The starting design is an antibody Fv whose heavy chain (HC) and light chain (LC) sit against a helix-turn-helix domain-containing protein from Roseivirga.

Target sequence: MSKHNSNLNLQIIPEEQFNSRIDKIEGTLSELLEFVKHINKASVIPNMLTSDQVMEALNIKRWKFDQLIADGELEYIRKGRKIYVPEASIKQYFGIK

Starting design: VH: EVKLLESGPGLVQPSQTLSLTCTVSGFSLTSYAVSWVRQPPGKGLEWIAAIAGSGRTNYNSALKSRLSINRDTSKSQVFLKMNSLQTEDTAIYFCTRLDGSEEGDYWGPGTMVTVSS VL: DIQMTQSPPSLSASLGDKVTITCQASQDIDTLLAWYQQKPGKAPRQLIRYASTLELGTPSRFSGSGSGRDFSFSISNVASEDIASYYCLQYYPPKTFGAGTKLEIK

In silico complex, binder last:
């Protein structure tokens, strides 16, 4: 436990008791880690722009935005029906750091 | 007038490396993306790689570990390298300018690559 | 990668028929989809961009529709010169073709 639970400090750990319990904790931990991986991928949104924000920032119309995506000039991250563009990708397109 | 023309070795042996060149004219490589698309005989089209005007690259995920796309913008040439060739890599290889603009797309005539011992 | 499921894989039509080919994307691709025609021994030719916009020189009997994940391509009044294979292509890198549909005239 002390090597395992106190190091994890997952008072975040939702629950359970320990006998075959280590198997339950390992299963729960695996699920938690996968959930955190999904959240961390989704929660890294600062410095991201929506398509509308990119078009406004670059003063371009939708057809040009679509072309930049299709040509691979801009990185994108998809969330449902929306796509987001890293600000760094826009700066790289203009050669700005 | 936009043109693209592929050149390559024709016949290569399994496990060797394929090197293809696309020579373009009528546009700058720094302004447009160029893609490679292949088609095995009697089969469908497969997009495999592209290099954007900025030099940013994208690859078909199934092939990525074997692919490299590069260019020499001063010579208007795009290069495709594919390692560890297998017989199923036998195909016609096209270079293309696949953009969504009103100008439409442009394709080279393709070059046949046969991977055979 | 985004997978494109195209159907049917082959299609036999009489002259003057209307035929419809479909593509389904594994993820939402908005309207970033094109339709291509490839005649035997030739490079493909783009007929439709952005799901529904006809390329210059595309006959008006060709049409496309759809957005999101479900797309259709139709040829009304099929003619003998329409004997070809047809492919959808989704444009979000890495780009992905559908498996193709071979149109034959009976």
């Amino acid at each position: 436990m002390s090597k395992h639970n106190s190091n994890l400090n997952l008072q975040i750990i939702p629950e359970e008791q320990f006998n075959s319990r280590i198997d339950k904790i390992e299963g729960t931990l695996s699920e938690l880690l996968e959930f955190v991986k999904h959240i961390n991928k989704a929660s890294v949104i600062p410095n991201m722009l929506t398509s509308d924000q990119v078009m406004e920032a670059l003063n371009i119309k939708r057809w040009k935005f679509d072309q930049l995506i299709a040509d691979g000039e801009l990185e994108y991250i998809r969330k449902g029906r929306k796509i987001y563009v890293p600000e760094a990708s826009i700066k790289q397109y203009f050669g700005i750091k | 007038e936009v043109k693209l023309l592929e050149s390559g070795p024709g016949l290569v042996q399994p496990s060797q490396t394929l090197s293809l060149t696309c020579t373009v004219s009528g546009f700058s490589l720094t302004s447009y993306a160029v893609s490679w698309v292949r088609q095995p005989p009697g089969k469908g089209l497969e997009w495999i790689a592209a290099i954007a005007g900025s030099g940013r690259t994208n690859y078909n995920s199934a092939l990525k570990s074997r692919l490299s796309i590069n260019r020499d913008t001063s010579k208007s040439q795009v290069f495709l390298k594919m390692n560890s060739l297998q017989t199923e890599d036998t195909a016609i290889y096209f270079c293309t300018r696949l953009d969504g603009s009103e100008e439409g797309d442009y394709w080279g005539p393709g070059t046949m690559v046969t991977v055979s011992s | 990668d985004i997978q494109m499921t195209q159907s049917p894989p082959s299609l036999s039509a009489s002259l003057g028929d209307k035929v419809t080919i479909t593509c389904q994307a594994s993820q939402d691709i908005d309207t970033l989809l094109a339709w291509y025609q490839q005649k035997p021994g030739k490079a493909p030719r783009q007929l439709i961009r952005y799901a529904s916009t006809l390329e210059l020189g595309t006959p008006s009997r060709f049409s496309g529709s759809g957005s999101g994940r479900d797309f259709s391509f139709s040829i009304s009044n099929v003619a003998s010169e329409d004997i070809a294979s047809y492919y959808c292509l989704q444009y979000y890198p890495p780009k992905t073709f559908g498996a193709g549909t071979k149109l034959e005239i009976k």

Numbering runs sequentially along each chain, and residues without an HC or LC label belong to the target. The LC covers a helix at Asp66, Ile69 and Ala70 and reaches across to Tyr76, Arg78 and Ile83. The HC meets Asp71 and the following loop, chiefly at Glu73 and Glu75. All structures and binding outcomes here are computed, not measured. Each round mutates the best design so far, called the reference.

## Round 1: LC 91

LC tyrosine 91, which rests against Ala70, changes to glutamate. The resulting complex is predicted to be tighter than the starting one, and this design becomes the reference. The glutamate only grazes Ile69 and Ala70, so the contacts leave the gain unexplained.

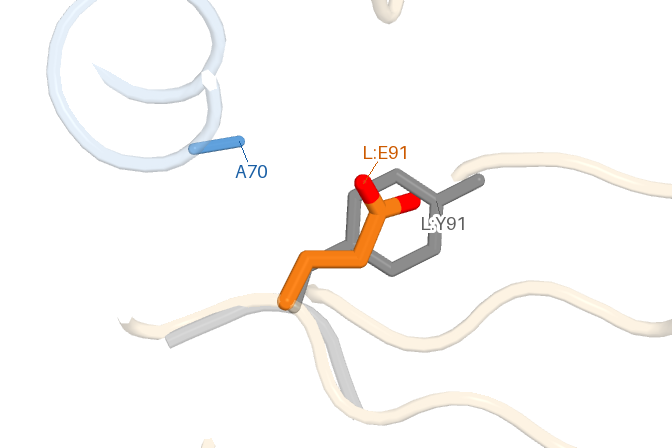
LC tyrosine 91 to glutamate beside Ala70, with the old side chain gray, the new one orange and the target blue. These views use one predicted model apiece and draw its polar contacts as dashes; the text follows the consensus of the predictions, so the two can differ.

## Round 2: HC 56 and 101

HC arginine 56 goes to asparagine and HC serine 101 to glutamine. The arginine forms a salt bridge with Glu75 and a hydrogen bond with Gln92, while the serine brushes Gln67. Predicted binding holds, and the reference stays. HC Asn56 keeps the Gln92 bond and trades Glu75 for the backbone of Gly72 and Glu73, while HC Gln101 lies against Gln67. Gains and losses may cancel.

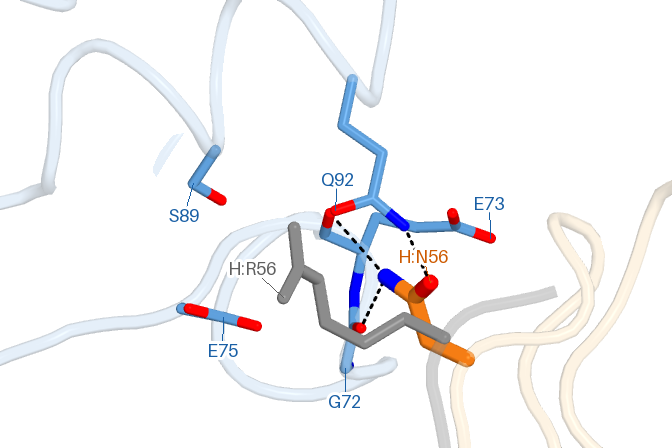
HC arginine 56 to asparagine, with Gly72, Glu73, Glu75 and Gln92.

## Round 3: HC 53 and LC 50

HC glycine 53, whose backbone bonds to Glu73, becomes methionine, and LC tyrosine 50, which lies on Asp66, becomes glutamate. With both in place, the binder is expected to underperform the reference, so neither is kept. The methionine retains the bond and adds packing on Glu73, Tyr93 and Lys97. The glutamate, however, puts negative charge beside Asp66. Repulsion is a plausible cause, though neither mutation is tested alone.

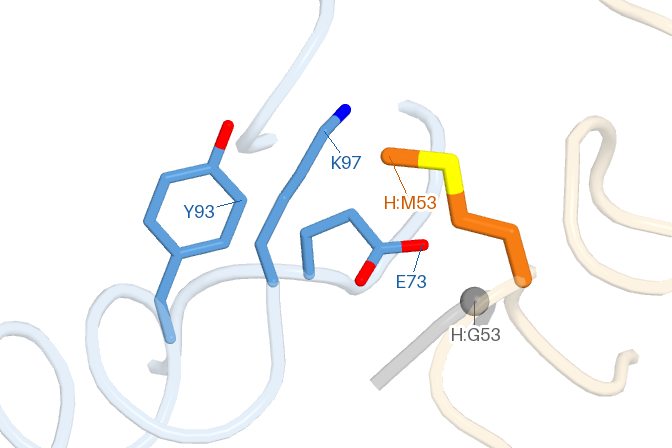
HC glycine 53 to methionine, with Glu73, Tyr93 and Lys97.

## Round 4: HC 100

HC glycine 100, in marginal contact with Gln67 and Asp71, changes to isoleucine. The modelled complex is likely tighter than with the reference, and the mutation carries forward. The isoleucine packs against Asp66, Gln67 and Ala70, and LC Tyr50 gains a hydrogen bond to Asp66. The branched side chain probably covers helix surface that glycine leaves bare.

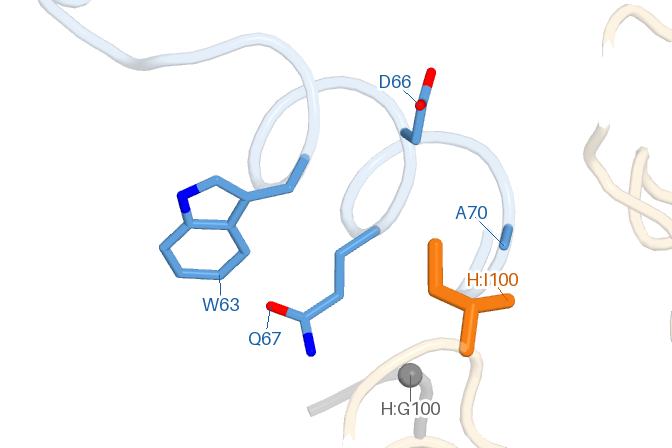
HC glycine 100 to isoleucine, with Trp63, Asp66, Gln67 and Ala70.

## Round 5: HC 57

HC threonine 57, which has no lasting contact with the target, goes to lysine. Computed binding is about the same, and the reference stands. The lysine finds no steady partner either, which probably explains the indifference.

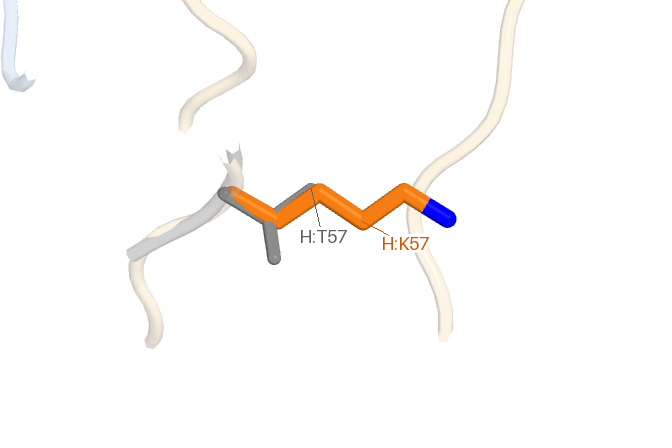
HC threonine 57 to lysine, with no target residue near enough to draw.

## Round 6: LC 93

LC proline 93 becomes phenylalanine. The proline sits on Ile69 and Ala70, and its backbone bonds to Tyr76. This binder is predicted to fall far short of the reference and is dropped. The backbone bond survives, but the ring leaves Ile69 and lies along Ala70, Asp71 and Gly72, while LC Lys95 loses its packing on Ala70. The site seems to need proline's compact shape, and perhaps its rigidity.

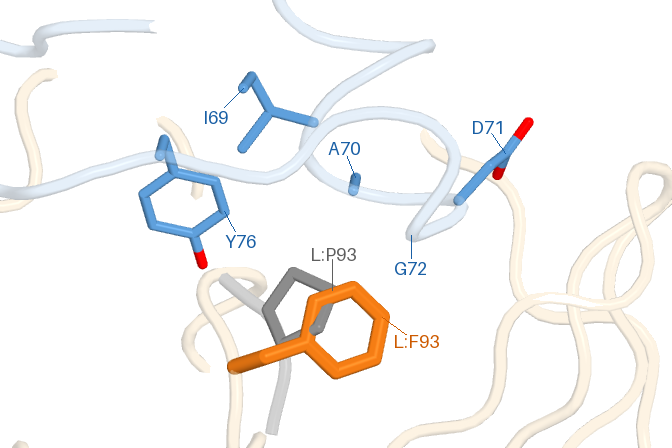
LC proline 93 to phenylalanine, with Ile69, Ala70, Asp71, Gly72 and Tyr76.

## Round 7: HC 99

HC aspartate 99, which skims Gln67, changes to tyrosine. The predicted complex is about as tight as with the reference, which stays. The tyrosine packs on Gln67, the HC Ile100 backbone bonds to that same residue, and HC Ser101 reaches Trp63. These added contacts evidently count for little.

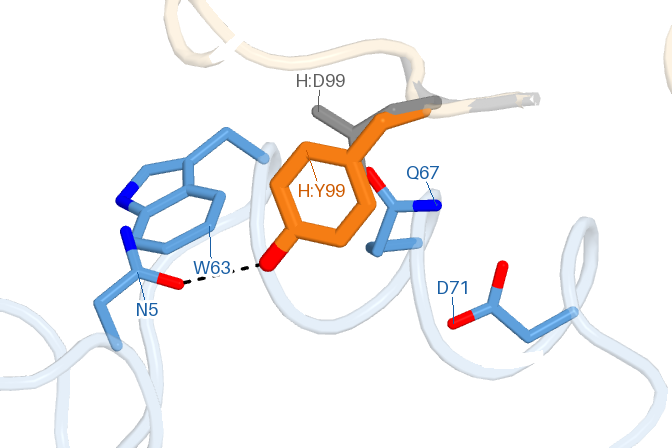
HC aspartate 99 to tyrosine near Trp63, Gln67 and Asp71, with the old binder laid onto the new pose.

## Round 8: HC 101

HC serine 101, still only brushing Gln67, goes to glycine. Modelled binding holds, leaving the reference unchanged. Glycine makes no steady contact, which suggests that the serine contributes little.

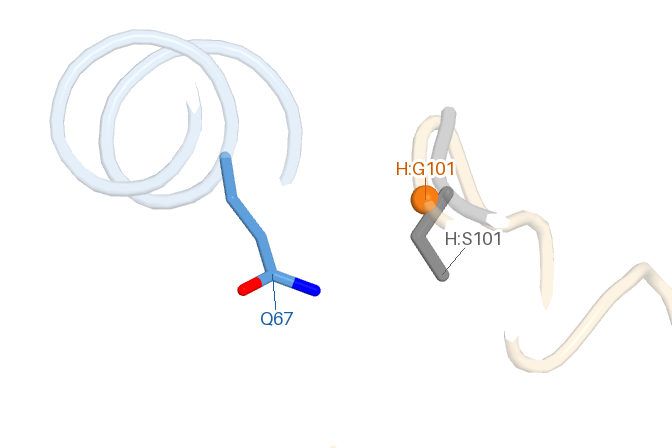
HC serine 101 to glycine, beside Gln67.

## Round 9: HC 100 and LC 95

HC isoleucine 100 becomes tyrosine and LC lysine 95 becomes phenylalanine. The isoleucine covers Asp66, Gln67 and Ala70, and the lysine packs on Ala70 and bonds to its backbone. With this pair, the binder is expected to underperform the reference by a wide margin, and it is set aside. Both rings pack only on Ala70, the backbone bond disappears, and LC Tyr50 loses its hold on Asp66. Either mutation, or both, could be disrupting the fit along the helix.

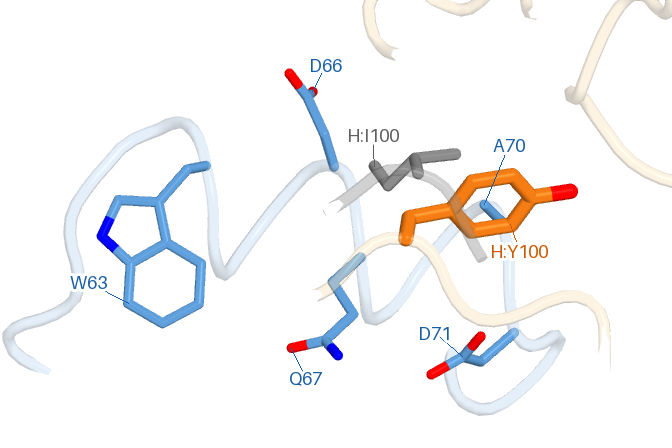
HC isoleucine 100 to tyrosine, with Asp66, Gln67, Ala70 and Asp71.

## Round 10: HC 99

HC aspartate 99, at the edge of Gln67, changes to glycine. The computed complex is likely no different in strength, so the reference remains. No steady contact is left. Since aspartate, tyrosine and glycine fare alike, this side chain probably matters little.

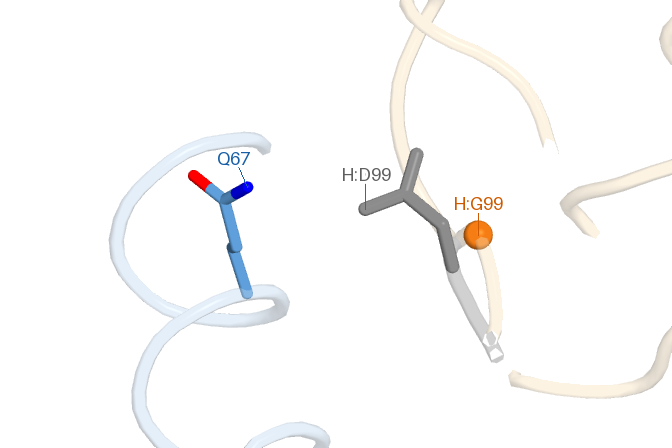
HC aspartate 99 to glycine, beside Gln67.

## Round 11: HC 57 and LC 28

HC threonine 57 goes to lysine and LC aspartate 28 to tyrosine. The threonine has no steady contact, and the aspartate bonds to Arg78 through its backbone. Predicted binding improves, and both mutations enter the reference. The tyrosine keeps that bond and packs on Arg78 and Arg81, while LC Asp30 regains a salt bridge to Arg78 lost in round 4. HC Lys57 again has no partner and was neutral alone, so the tyrosine probably deserves the credit. Aromatic rings pack well against arginine's flat, charged end.

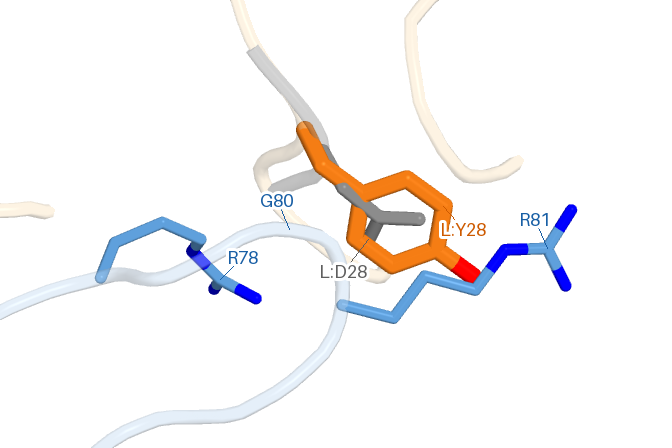
LC aspartate 28 to tyrosine, with Arg78, Gly80 and Arg81.

## Round 12: HC 54

HC serine 54, which bonds to Glu73 through both backbone and side chain, becomes lysine. The binder is expected to match the reference, which is retained. The lysine keeps the backbone bond and packs on Glu73 and Tyr93, perhaps offsetting the lost hydroxyl bond.

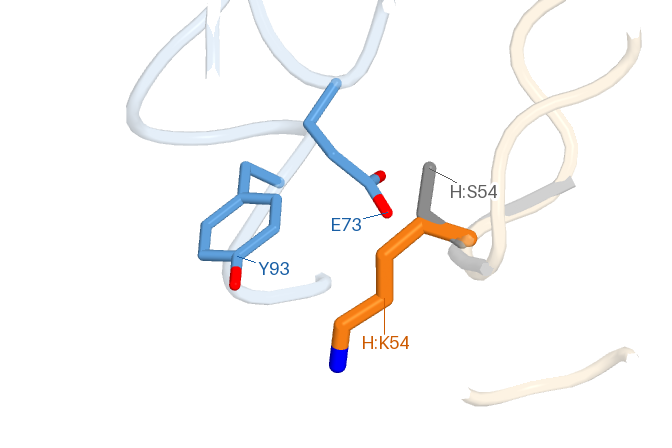
HC serine 54 to lysine, with Glu73 and Tyr93.

## Round 13: HC 33 and 52

HC alanine 33 changes to tyrosine and HC alanine 52 to phenylalanine. The alanines touch Asp71 and Glu73, respectively. The modelled complex is far looser than with the reference, and the pair is discarded. Both rings press on Asp71, the phenylalanine also meets Gly72, and HC Ser54 loses its bonds to Glu73. HC Arg56 picks up bonds to Gln92 and the Glu73 backbone, but the combined bulk probably spoils a close fit.

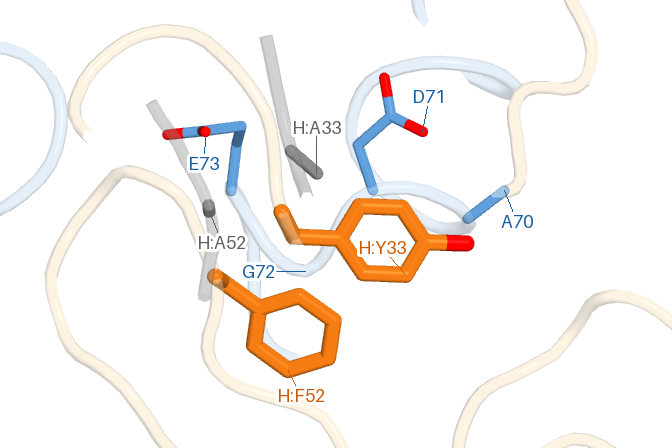
HC alanine 52 to phenylalanine and HC alanine 33 to tyrosine, with Ala70, Asp71, Gly72 and Glu73.

## Round 14: LC 92

LC tyrosine 92 goes to aspartate. The tyrosine packs on Ile69, Tyr76 and Ile83 and hydrogen-bonds to Arg78. Predicted binding worsens, so the tyrosine stays. The aspartate still touches Tyr76 and forms a salt bridge with Arg78, but LC Asp30 loses its own bridge to that residue. Uncovering both isoleucines likely costs more than the exchanged bridge returns.

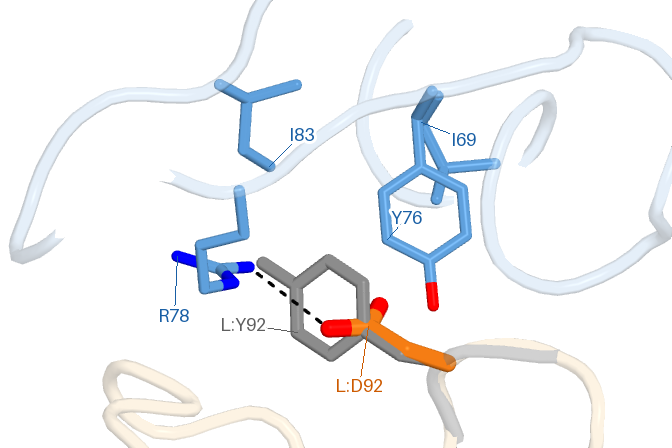
LC tyrosine 92 to aspartate, with Ile69, Tyr76, Arg78 and Ile83.

## Round 15: HC 101

HC serine 101, lightly touching Gln67, becomes valine. With valine in place, the binder is predicted to match the reference, which stands. The valine packs on Trp63 and Gln67, while HC Asp99 loses a hydrogen bond to Gln67. As with glycine, the position appears tolerant.

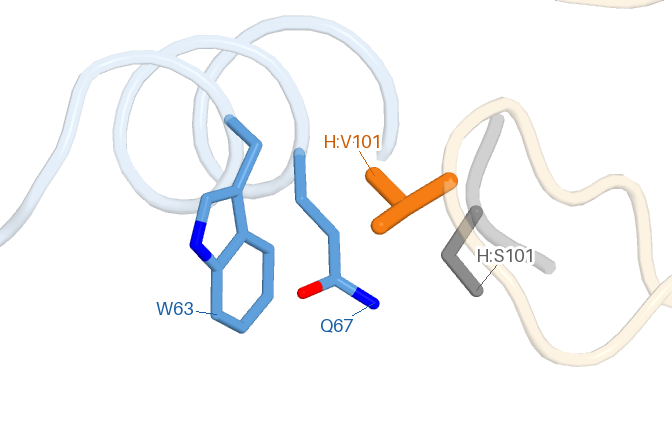
HC serine 101 to valine, with Trp63 and Gln67.

## The resulting design

The best design comes from round 11 and carries LC Tyr28, LC Glu91, HC Lys57 and HC Ile100. It is predicted to bind far better than the start, with a confidently modelled interface.

Final design: VH: EVKLLESGPGLVQPSQTLSLTCTVSGFSLTSYAVSWVRQPPGKGLEWIAAIAGSGRKNYNSALKSRLSINRDTSKSQVFLKMNSLQTEDTAIYFCTRLDISEEGDYWGPGTMVTVSS VL: DIQMTQSPPSLSASLGDKVTITCQASQYIDTLLAWYQQKPGKAPRQLIRYASTLELGTPSRFSGSGSGRDFSFSISNVASEDIASYYCLQEYPPKTFGAGTKLEIK

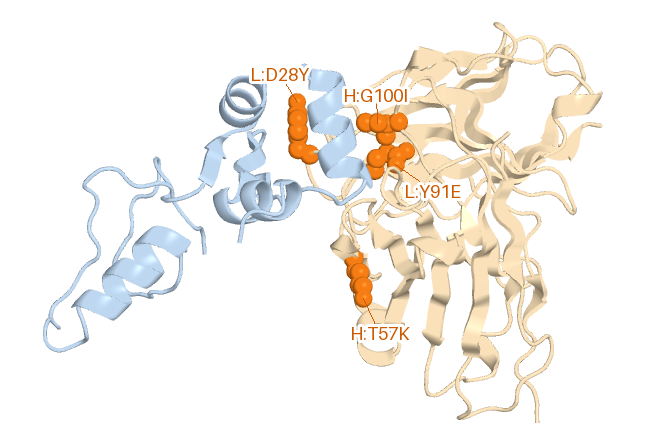
The whole final complex, with the target pale blue, the binder pale orange and the changed side chains as orange spheres.

The predictions favor close coverage of the helix from Asp66 to Ala70, with a branched hydrophobic residue at HC 100, compact proline at LC 93 and a hydrogen-bonding lysine at LC 95. They favor aromatic rings at LC 92, over Ile69, Tyr76 and Ile83, and at LC 28, against Arg78 and Arg81. Glutamate is preferred to tyrosine at LC 91, for unclear reasons. Around Glu73, the favored design keeps small residues at HC 33 and 52 and backbone bonds from HC 53 and 54. HC 54, 57, 99 and 101 tolerate the changes tried.

The predictions argue against a large ring at LC 93 and an acid at LC 92. On evidence from paired mutations only, they also discourage an acid at LC 50 beside Asp66, rings at HC 33 and 52, and rings at HC 100 and LC 95.